Minibinder design against Sinorhizobium fredii y4lH

Target, the probable protein adenylyltransferase y4lH: MVRYNAVEDPLCYPGTHVLRNRANIPDQNELDEFEQLMFDSRAREALPDGDLDFAHYRALHRHFFQDVYEWAGQTRIIRTGKGENWFCYPEYIEREANRLFAELAARDHLARTESKEAFAKGASWFLAEINAIHPFREGNGRTQLVFLTMLTRYAGYELDESKLEPKRFLDAMIRSFSGDLAPLAAEIRRMI

Starting binder, 92 residues: MSIFDFFDEEDEEVRKDFEEAQKNVVFFEVDGYTFVVQFAPEPDKDGNVAYAVLLLDENLKILYPHEASAKELPSLEELKELAKKILDDYLS

Predicted starting complex, target first:
Amino acid sequence: MVRYNAVEDPLCYPGTHVLRNRANIPDQNELDEFEQLMFDSRAREALPDGDLDFAHYRALHRHFFQDVYEWAGQTRIIRTGKGENWFCYPEYIEREANRLFAELAARDHLARTESKEAFAKGASWFLAEINAIHPFREGNGRTQLVFLTMLTRYAGYELDESKLEPKRFLDAMIRSFSGDLAPLAAEIRRMI
Amino acid sequence: MSIFDFFDEEDEEVRKDFEEAQKNVVFFEVDGYTFVVQFAPEPDKDGNVAYAVLLLDENLKILYPHEASAKELPSLEELKELAKKILDDYLS
């Protein structure tokens, strides 16, 4: 709708949609490979300790992406969405995320649920909420999964990622955007 | 394929959505500070153009958001004049 021709996204290399990065890689395919390589390297290290709050969530993102992006651990500055659904506006991310994590804390970080089914239901609520916020420019999905793994272990379970069915999980996340959390809860339940 | 490879593919689709969203976003500098202006995709209930002007620090972290509306789409010059006023107030 609105267009101004004079200004480009300062997070991207000029004339491109490729994010500026610490390796000065201006090619998207090469950047994707570098990003995954650095992620895998950081995954072998001990993860940051924390209180399972938004600061801890940001620290996880910084841990995995600090070798790639100078903005690792920082929230995004551009409004965006998926399809016709808008993610949380950047100016509200801190407030809404802190509210979400306070509610997670009020639920004892899901550590006192009565069953795997109750845990999966609570975890599906959290994933749907944090996905609707979408705090970072990149790396949201991977940060979500890492944090879910931590929550699952904190509750006394183990998350078996080998049971994740990619298409089913994606469909479940899409349905959660429209308020139907049951598919996502079922996918999480299958993995614990 | 690893589960992380799957989430990388999802991130690629979000990157495409960012490219489309940039059509409603303006970046510019005033006195060495970066601003981002983000327009609502539709007029508000009064038919006005609604937008947000975000003052950023040198690390592109949001220092101050300012909500605004106008009867018509502002020119880039008008946006820079507003941003200058916002910056001067913020720094005072």

The site has two parts. The binder's first helix lies against target residues that include R137, R142, L145 and P166, while its strands and loops meet the target's N-terminal segment, the Q74 to T80 loop and the helical residues P90 to Y92. All structures are computed, and each effect on binding is a judgement drawn from the modelled interface rather than a measurement. Every trial starts from the best design so far, called the parent sequence.

Trial 1. Benchmarked against the parent sequence, the F27Q, T34W and P65L variant ranks far lower for predicted binding. In the parent, strand residue F27 rests on target V7 to P10 and I78, P65 meets target E91, and T34 has no lasting contact. The variant cannot be placed reliably on the target. Losing the aromatic ring is a plausible cause, but the substitutions are not separated, and all are dropped.

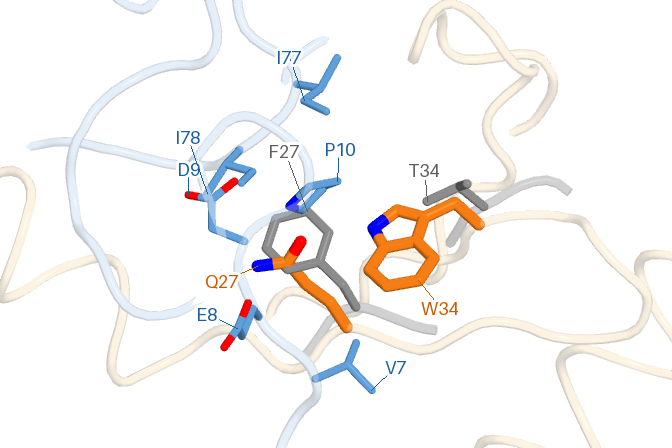
F27Q and T34W with target V7 to P10, I77 and I78, showing old side chains in gray, new ones in orange and target residues in blue. Dashes in these pictures mark polar contacts in a single prediction; only those that persist from model to model count as bonds in the text.

Trial 2. Predicted affinity for the F6Y, D17A and L73Q variant goes up slightly. In the first helix, Y6 keeps target P166 and trades L170 for F169, while A17 only grazes target T80 and G81, where D17 lay against G81. Loop residue Q73 meets target V2 and Y4, as leucine did. No single substitution can take the credit, and all three carry forward.

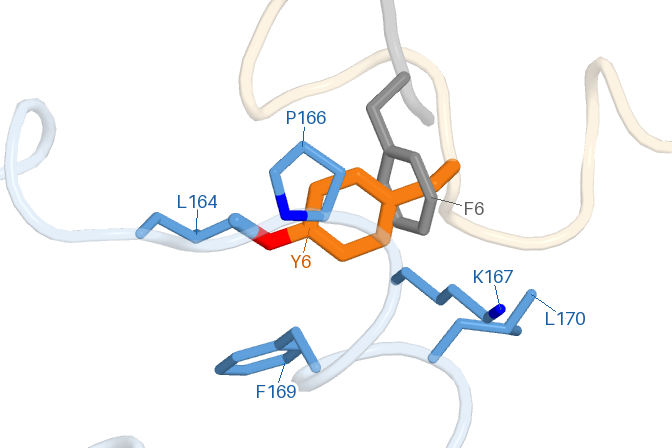
F6Y with target L164, P166, K167, F169 and L170.

Trial 3. Carrying I62W, the binder is predicted to bind far more weakly than the parent sequence. The loop isoleucine sits against target I77 and P90. Tryptophan leaves I77, reaches E91 and hydrogen-bonds to the P90 backbone, while binder N59 loses its backbone bond to target Q74. The bulky ring may displace the loop, and I62 stays.

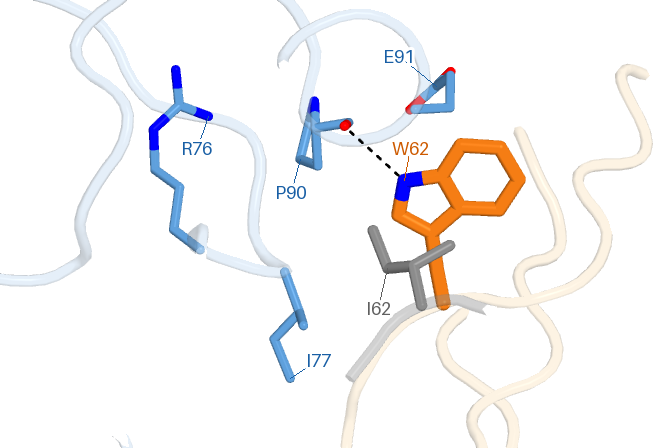
I62W with target R76, I77, P90 and E91.

Trial 4. I3D, F7T and F18M vs. the parent sequence: weaker predicted binding. D3 gives up the isoleucine's contacts with target L145, E161 and L164, and T7 also loses target L145. M18 keeps target T80 and R137 but not R76 or I78. Together they probably strip too much nonpolar surface from the first helix, and none is kept.

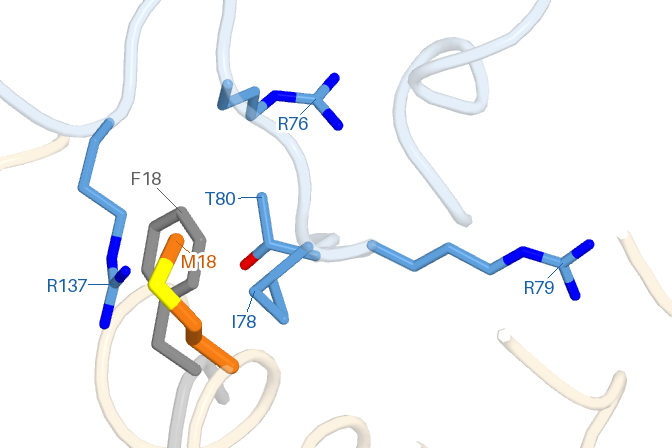
F18M with target R76, I78, R79, T80 and R137.

Trial 5. Under E67H, modelled binding to the target is better. On the fourth strand, glutamate hydrogen-bonds to target Y92, whereas histidine bonds to and lies against target E91. Removing a negative charge near that acidic residue is a likely reason for the gain. H67 joins the parent sequence.

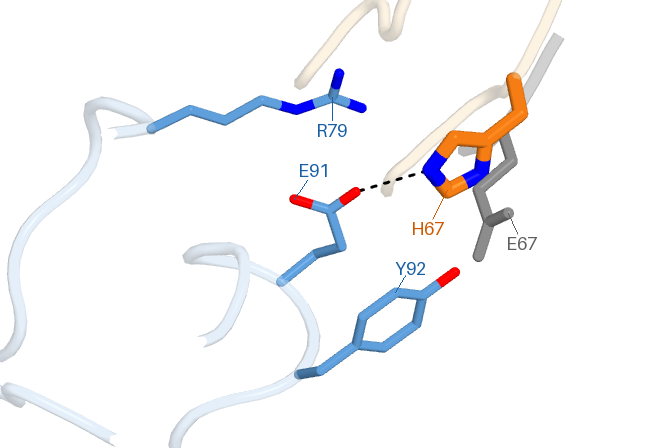
E67H with target R79, E91 and Y92.

Trial 6. Benchmarked against the parent sequence, the A40L variant ranks about equally for predicted binding. The loop alanine just brushes target R79, and leucine does little more with R79 and Y89. The extra bulk seems to find nothing to fill, so A40 remains.

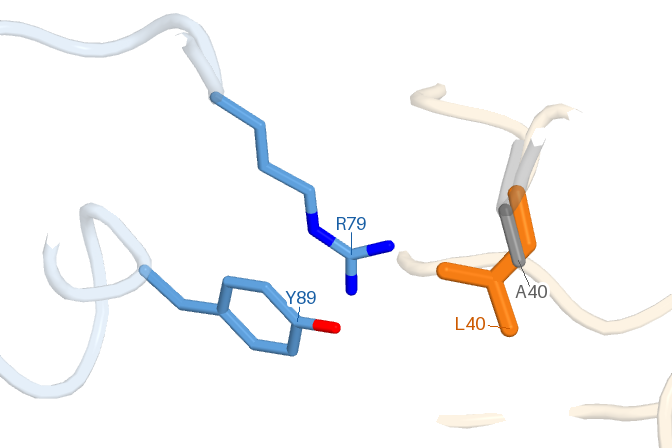
A40L with target R79 and Y89.

Trial 7. Predicted affinity for the Q38N variant goes up. On the second strand, either amide hydrogen-bonds to the backbone of target I77 and R79 and lies against I78 and R79. These contacts alone do not explain the gain, but binder V25 now reaches target I78, so the shorter side chain may let the sheet settle closer. N38 carries forward.

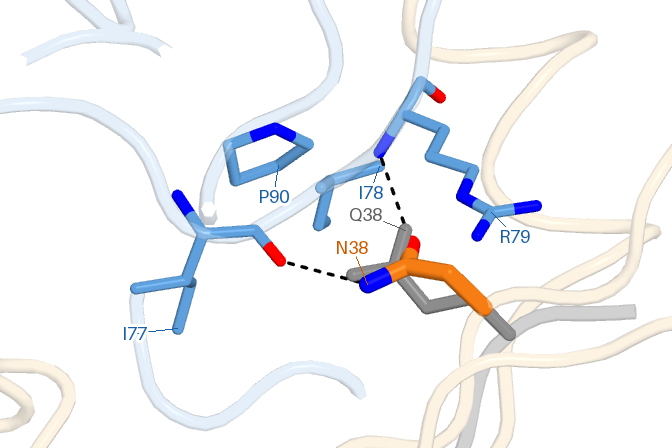
Q38N with target I77, I78, R79 and P90.

Trial 8. Carrying K61R, the binder is expected to bind slightly more strongly than the parent sequence. The loop lysine hardly reaches target Q74, while arginine rests against it and forms a hydrogen bond. Its length and broad guanidinium group may suit that amide. R61 is kept.

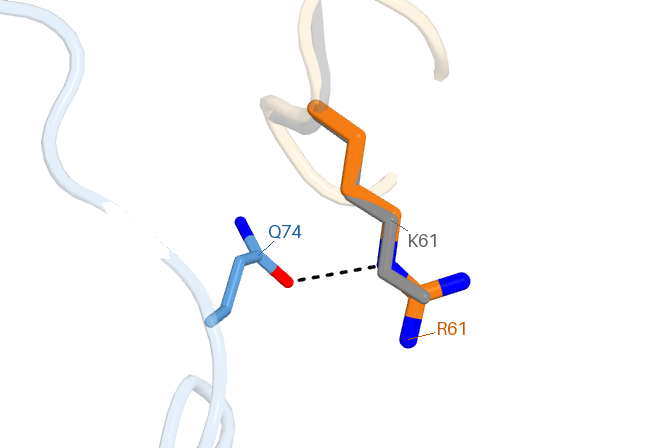
K61R with target Q74.

Trial 9. A52N vs. the parent sequence: about equivalent in predicted binding. On the third strand, alanine only skims target R79 and E91, whereas asparagine contacts R79 and hydrogen-bonds to E91. Bonds from binder F27 to target V7 and from binder Q73 to target Y4 disappear, perhaps offsetting this. A52 stays.

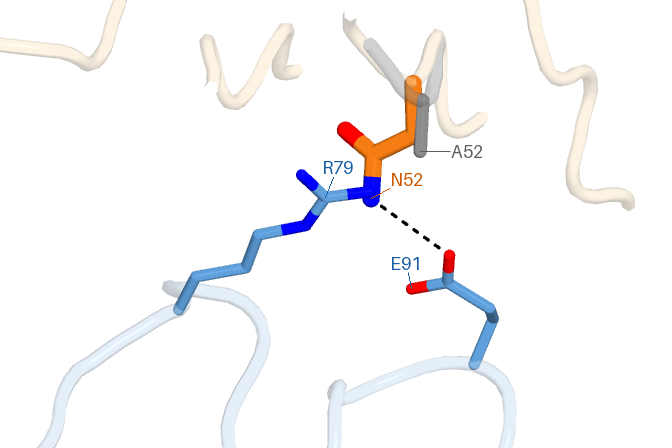
A52N with target R79 and E91.

Trial 10. Under Y6F, computed binding is essentially unaffected. Both rings cover target P166 and F169, with phenylalanine exchanging L170 for L145 and L164. The hydroxyl appears dispensable on this nonpolar patch, though the parent sequence retains Y6.

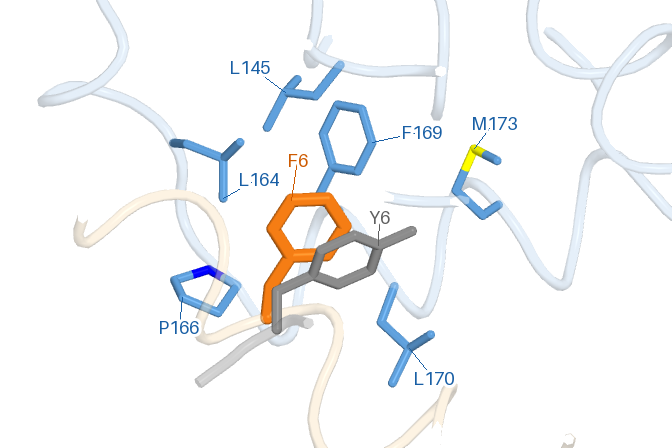
Y6F with target L145, L164, P166, F169, L170 and M173.

Trial 11. Benchmarked against the parent sequence, the D5M variant ranks about level for predicted binding. In the first helix, aspartate touches target P166, and methionine finds no steady partner. That contact probably contributes little, and D5 remains.

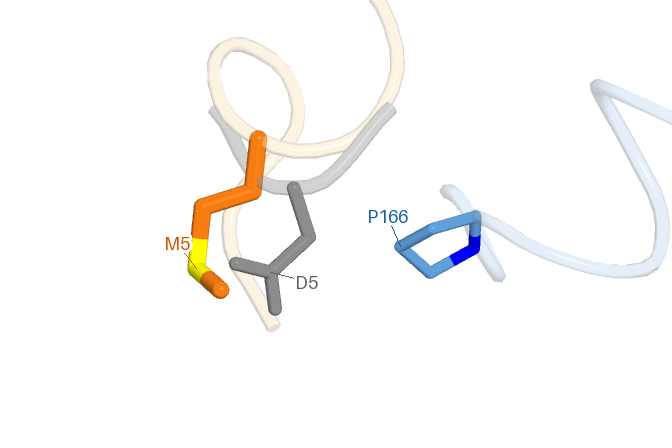
D5M with target P166.

Trial 12. Predicted affinity for the A52R variant goes down sharply. No dependable binding arrangement emerges, so there are no new contacts to read. Since alanine and asparagine both fit here, arginine may be too long for the space or be repelled by target R79. The substitution is dropped.

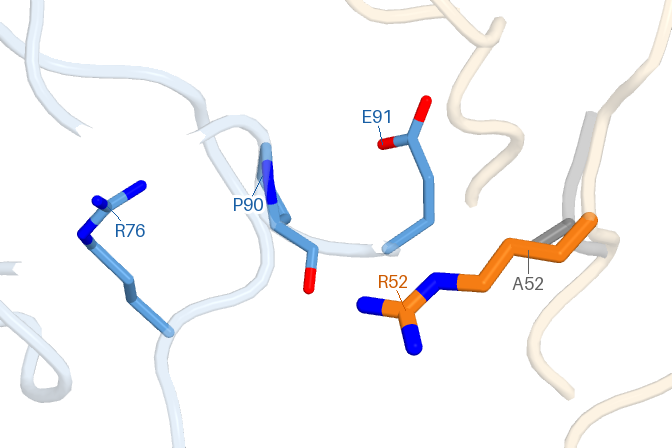
A52R with target R76, P90 and E91, with the parent binder overlaid on the variant's pose.

Trial 13. Carrying L60Y, the binder is predicted to bind much like the parent sequence. Both loop residues lie on target P10 and L11 and make a backbone hydrogen bond to target Q74. Tyrosine also reaches target I77, so there seems to be room for a ring but no reward. L60 stays.

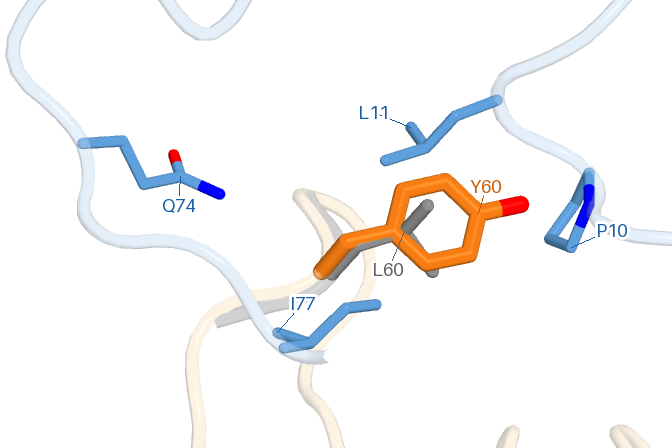
L60Y with target P10, L11, Q74 and I77.

Trial 14. Q73S vs. the parent sequence: roughly equivalent in modelled binding. Glutamine touches target M1, V2 and Y4, hydrogen-bonding to Y4 and the V2 backbone. Serine keeps only a contact with V2, suggesting that these bonds at the target's chain end add little. Q73 is retained.

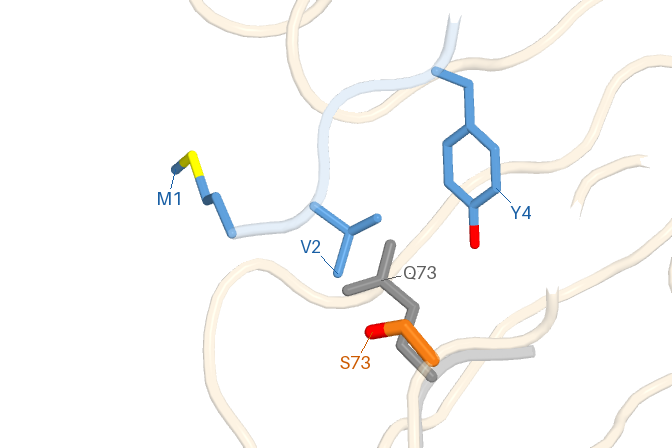
Q73S with target M1, V2 and Y4.

Trial 15. Under H67R, predicted binding is about the same. In the current parent, histidine hydrogen-bonds to target E91 and Y92, while arginine engages only Y92. This fits the idea that shedding the glutamate's charge matters more than bonding to E91. H67 stays.

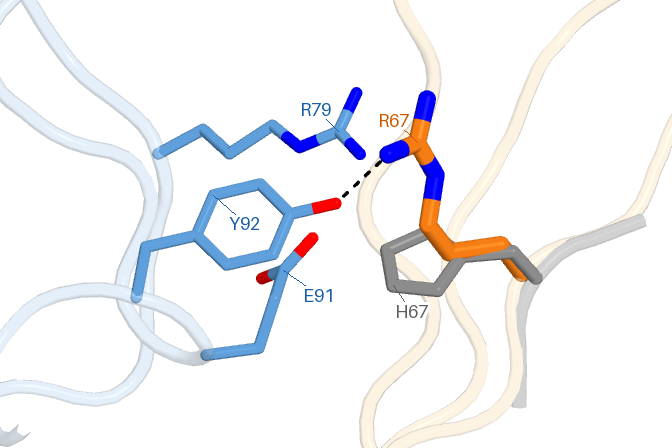
H67R with target R79, E91 and Y92.

Trial 16. Benchmarked against the parent sequence, the R61H variant ranks lower for predicted binding. Histidine still touches and hydrogen-bonds to target Q74, so its own contacts do not explain the drop. Neighbouring binder I62 loses target I77, which may reflect a shift in the loop. R61 remains.

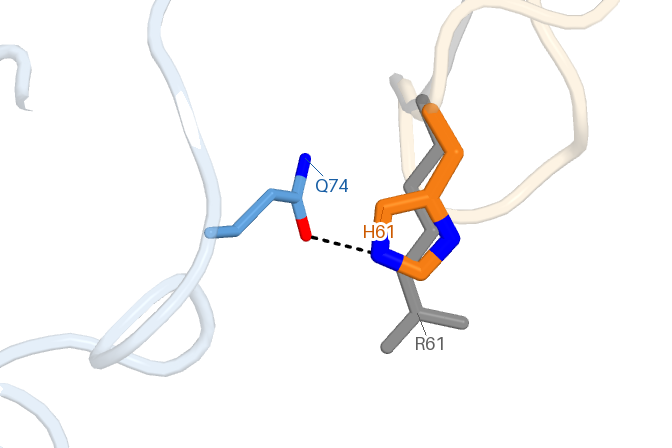
R61H with target Q74.

Trial 17. Predicted affinity for the F18I variant goes down. Phenylalanine spans target R76, I78, T80 and R137, but isoleucine reaches only I78 and R137. Binder A17 and A21 also lose target T80, and binder V14 loses target H134. The broad ring probably seats this stretch of helix, and F18 is kept.

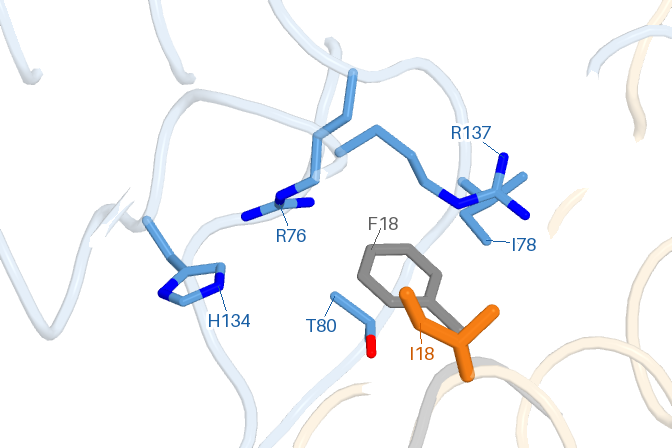
F18I with target R76, I78, T80, H134 and R137.

The best design is the one from trial 8, carrying F6Y, D17A, Q38N, K61R, E67H and L73Q. Its predicted binding is far better than that of the starting binder, and its interface is modelled with confidence.

Final binder: MSIFDYFDEEDEEVRKAFEEAQKNVVFFEVDGYTFVVNFAPEPDKDGNVAYAVLLLDENLRILYPHHASAKEQPSLEELKELAKKILDDYLS

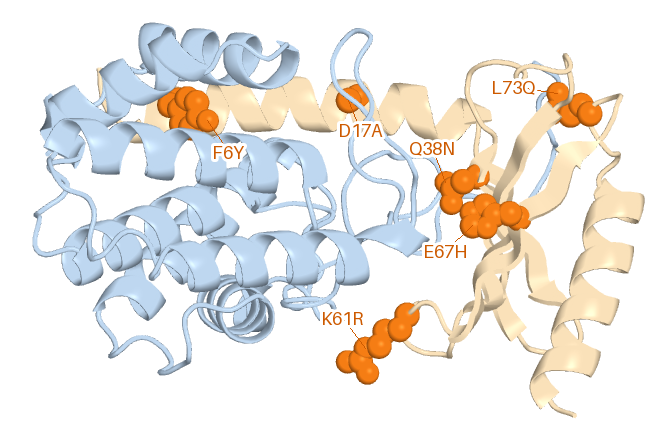
The final complex, with the target in pale blue, the binder in pale orange and side chains that differ from the start as orange spheres.

Against this target, the predictions favor a helix with a large nonpolar face: an aromatic ring at binder position 18 against target I78, T80 and R137, and either phenylalanine or tyrosine at 6 over target P166 and F169. Binder I3 and F7 on target L145, and binder F27 on target P10 and I78, also look worth preserving, though they are changed only in combination. Among the binder's polar positions, the predictions prefer a short amide at 38 for the backbone of target I77 and R79, arginine at 61 for target Q74, and histidine or arginine over glutamate at 67, near target E91.

They disfavor tryptophan at binder position 62, arginine at 52, histidine at 61 and isoleucine at 18. The single substitutions tried at 5, 40, 60 and 73 make little predicted difference, so a contact gained or lost does not by itself signal a change in binding.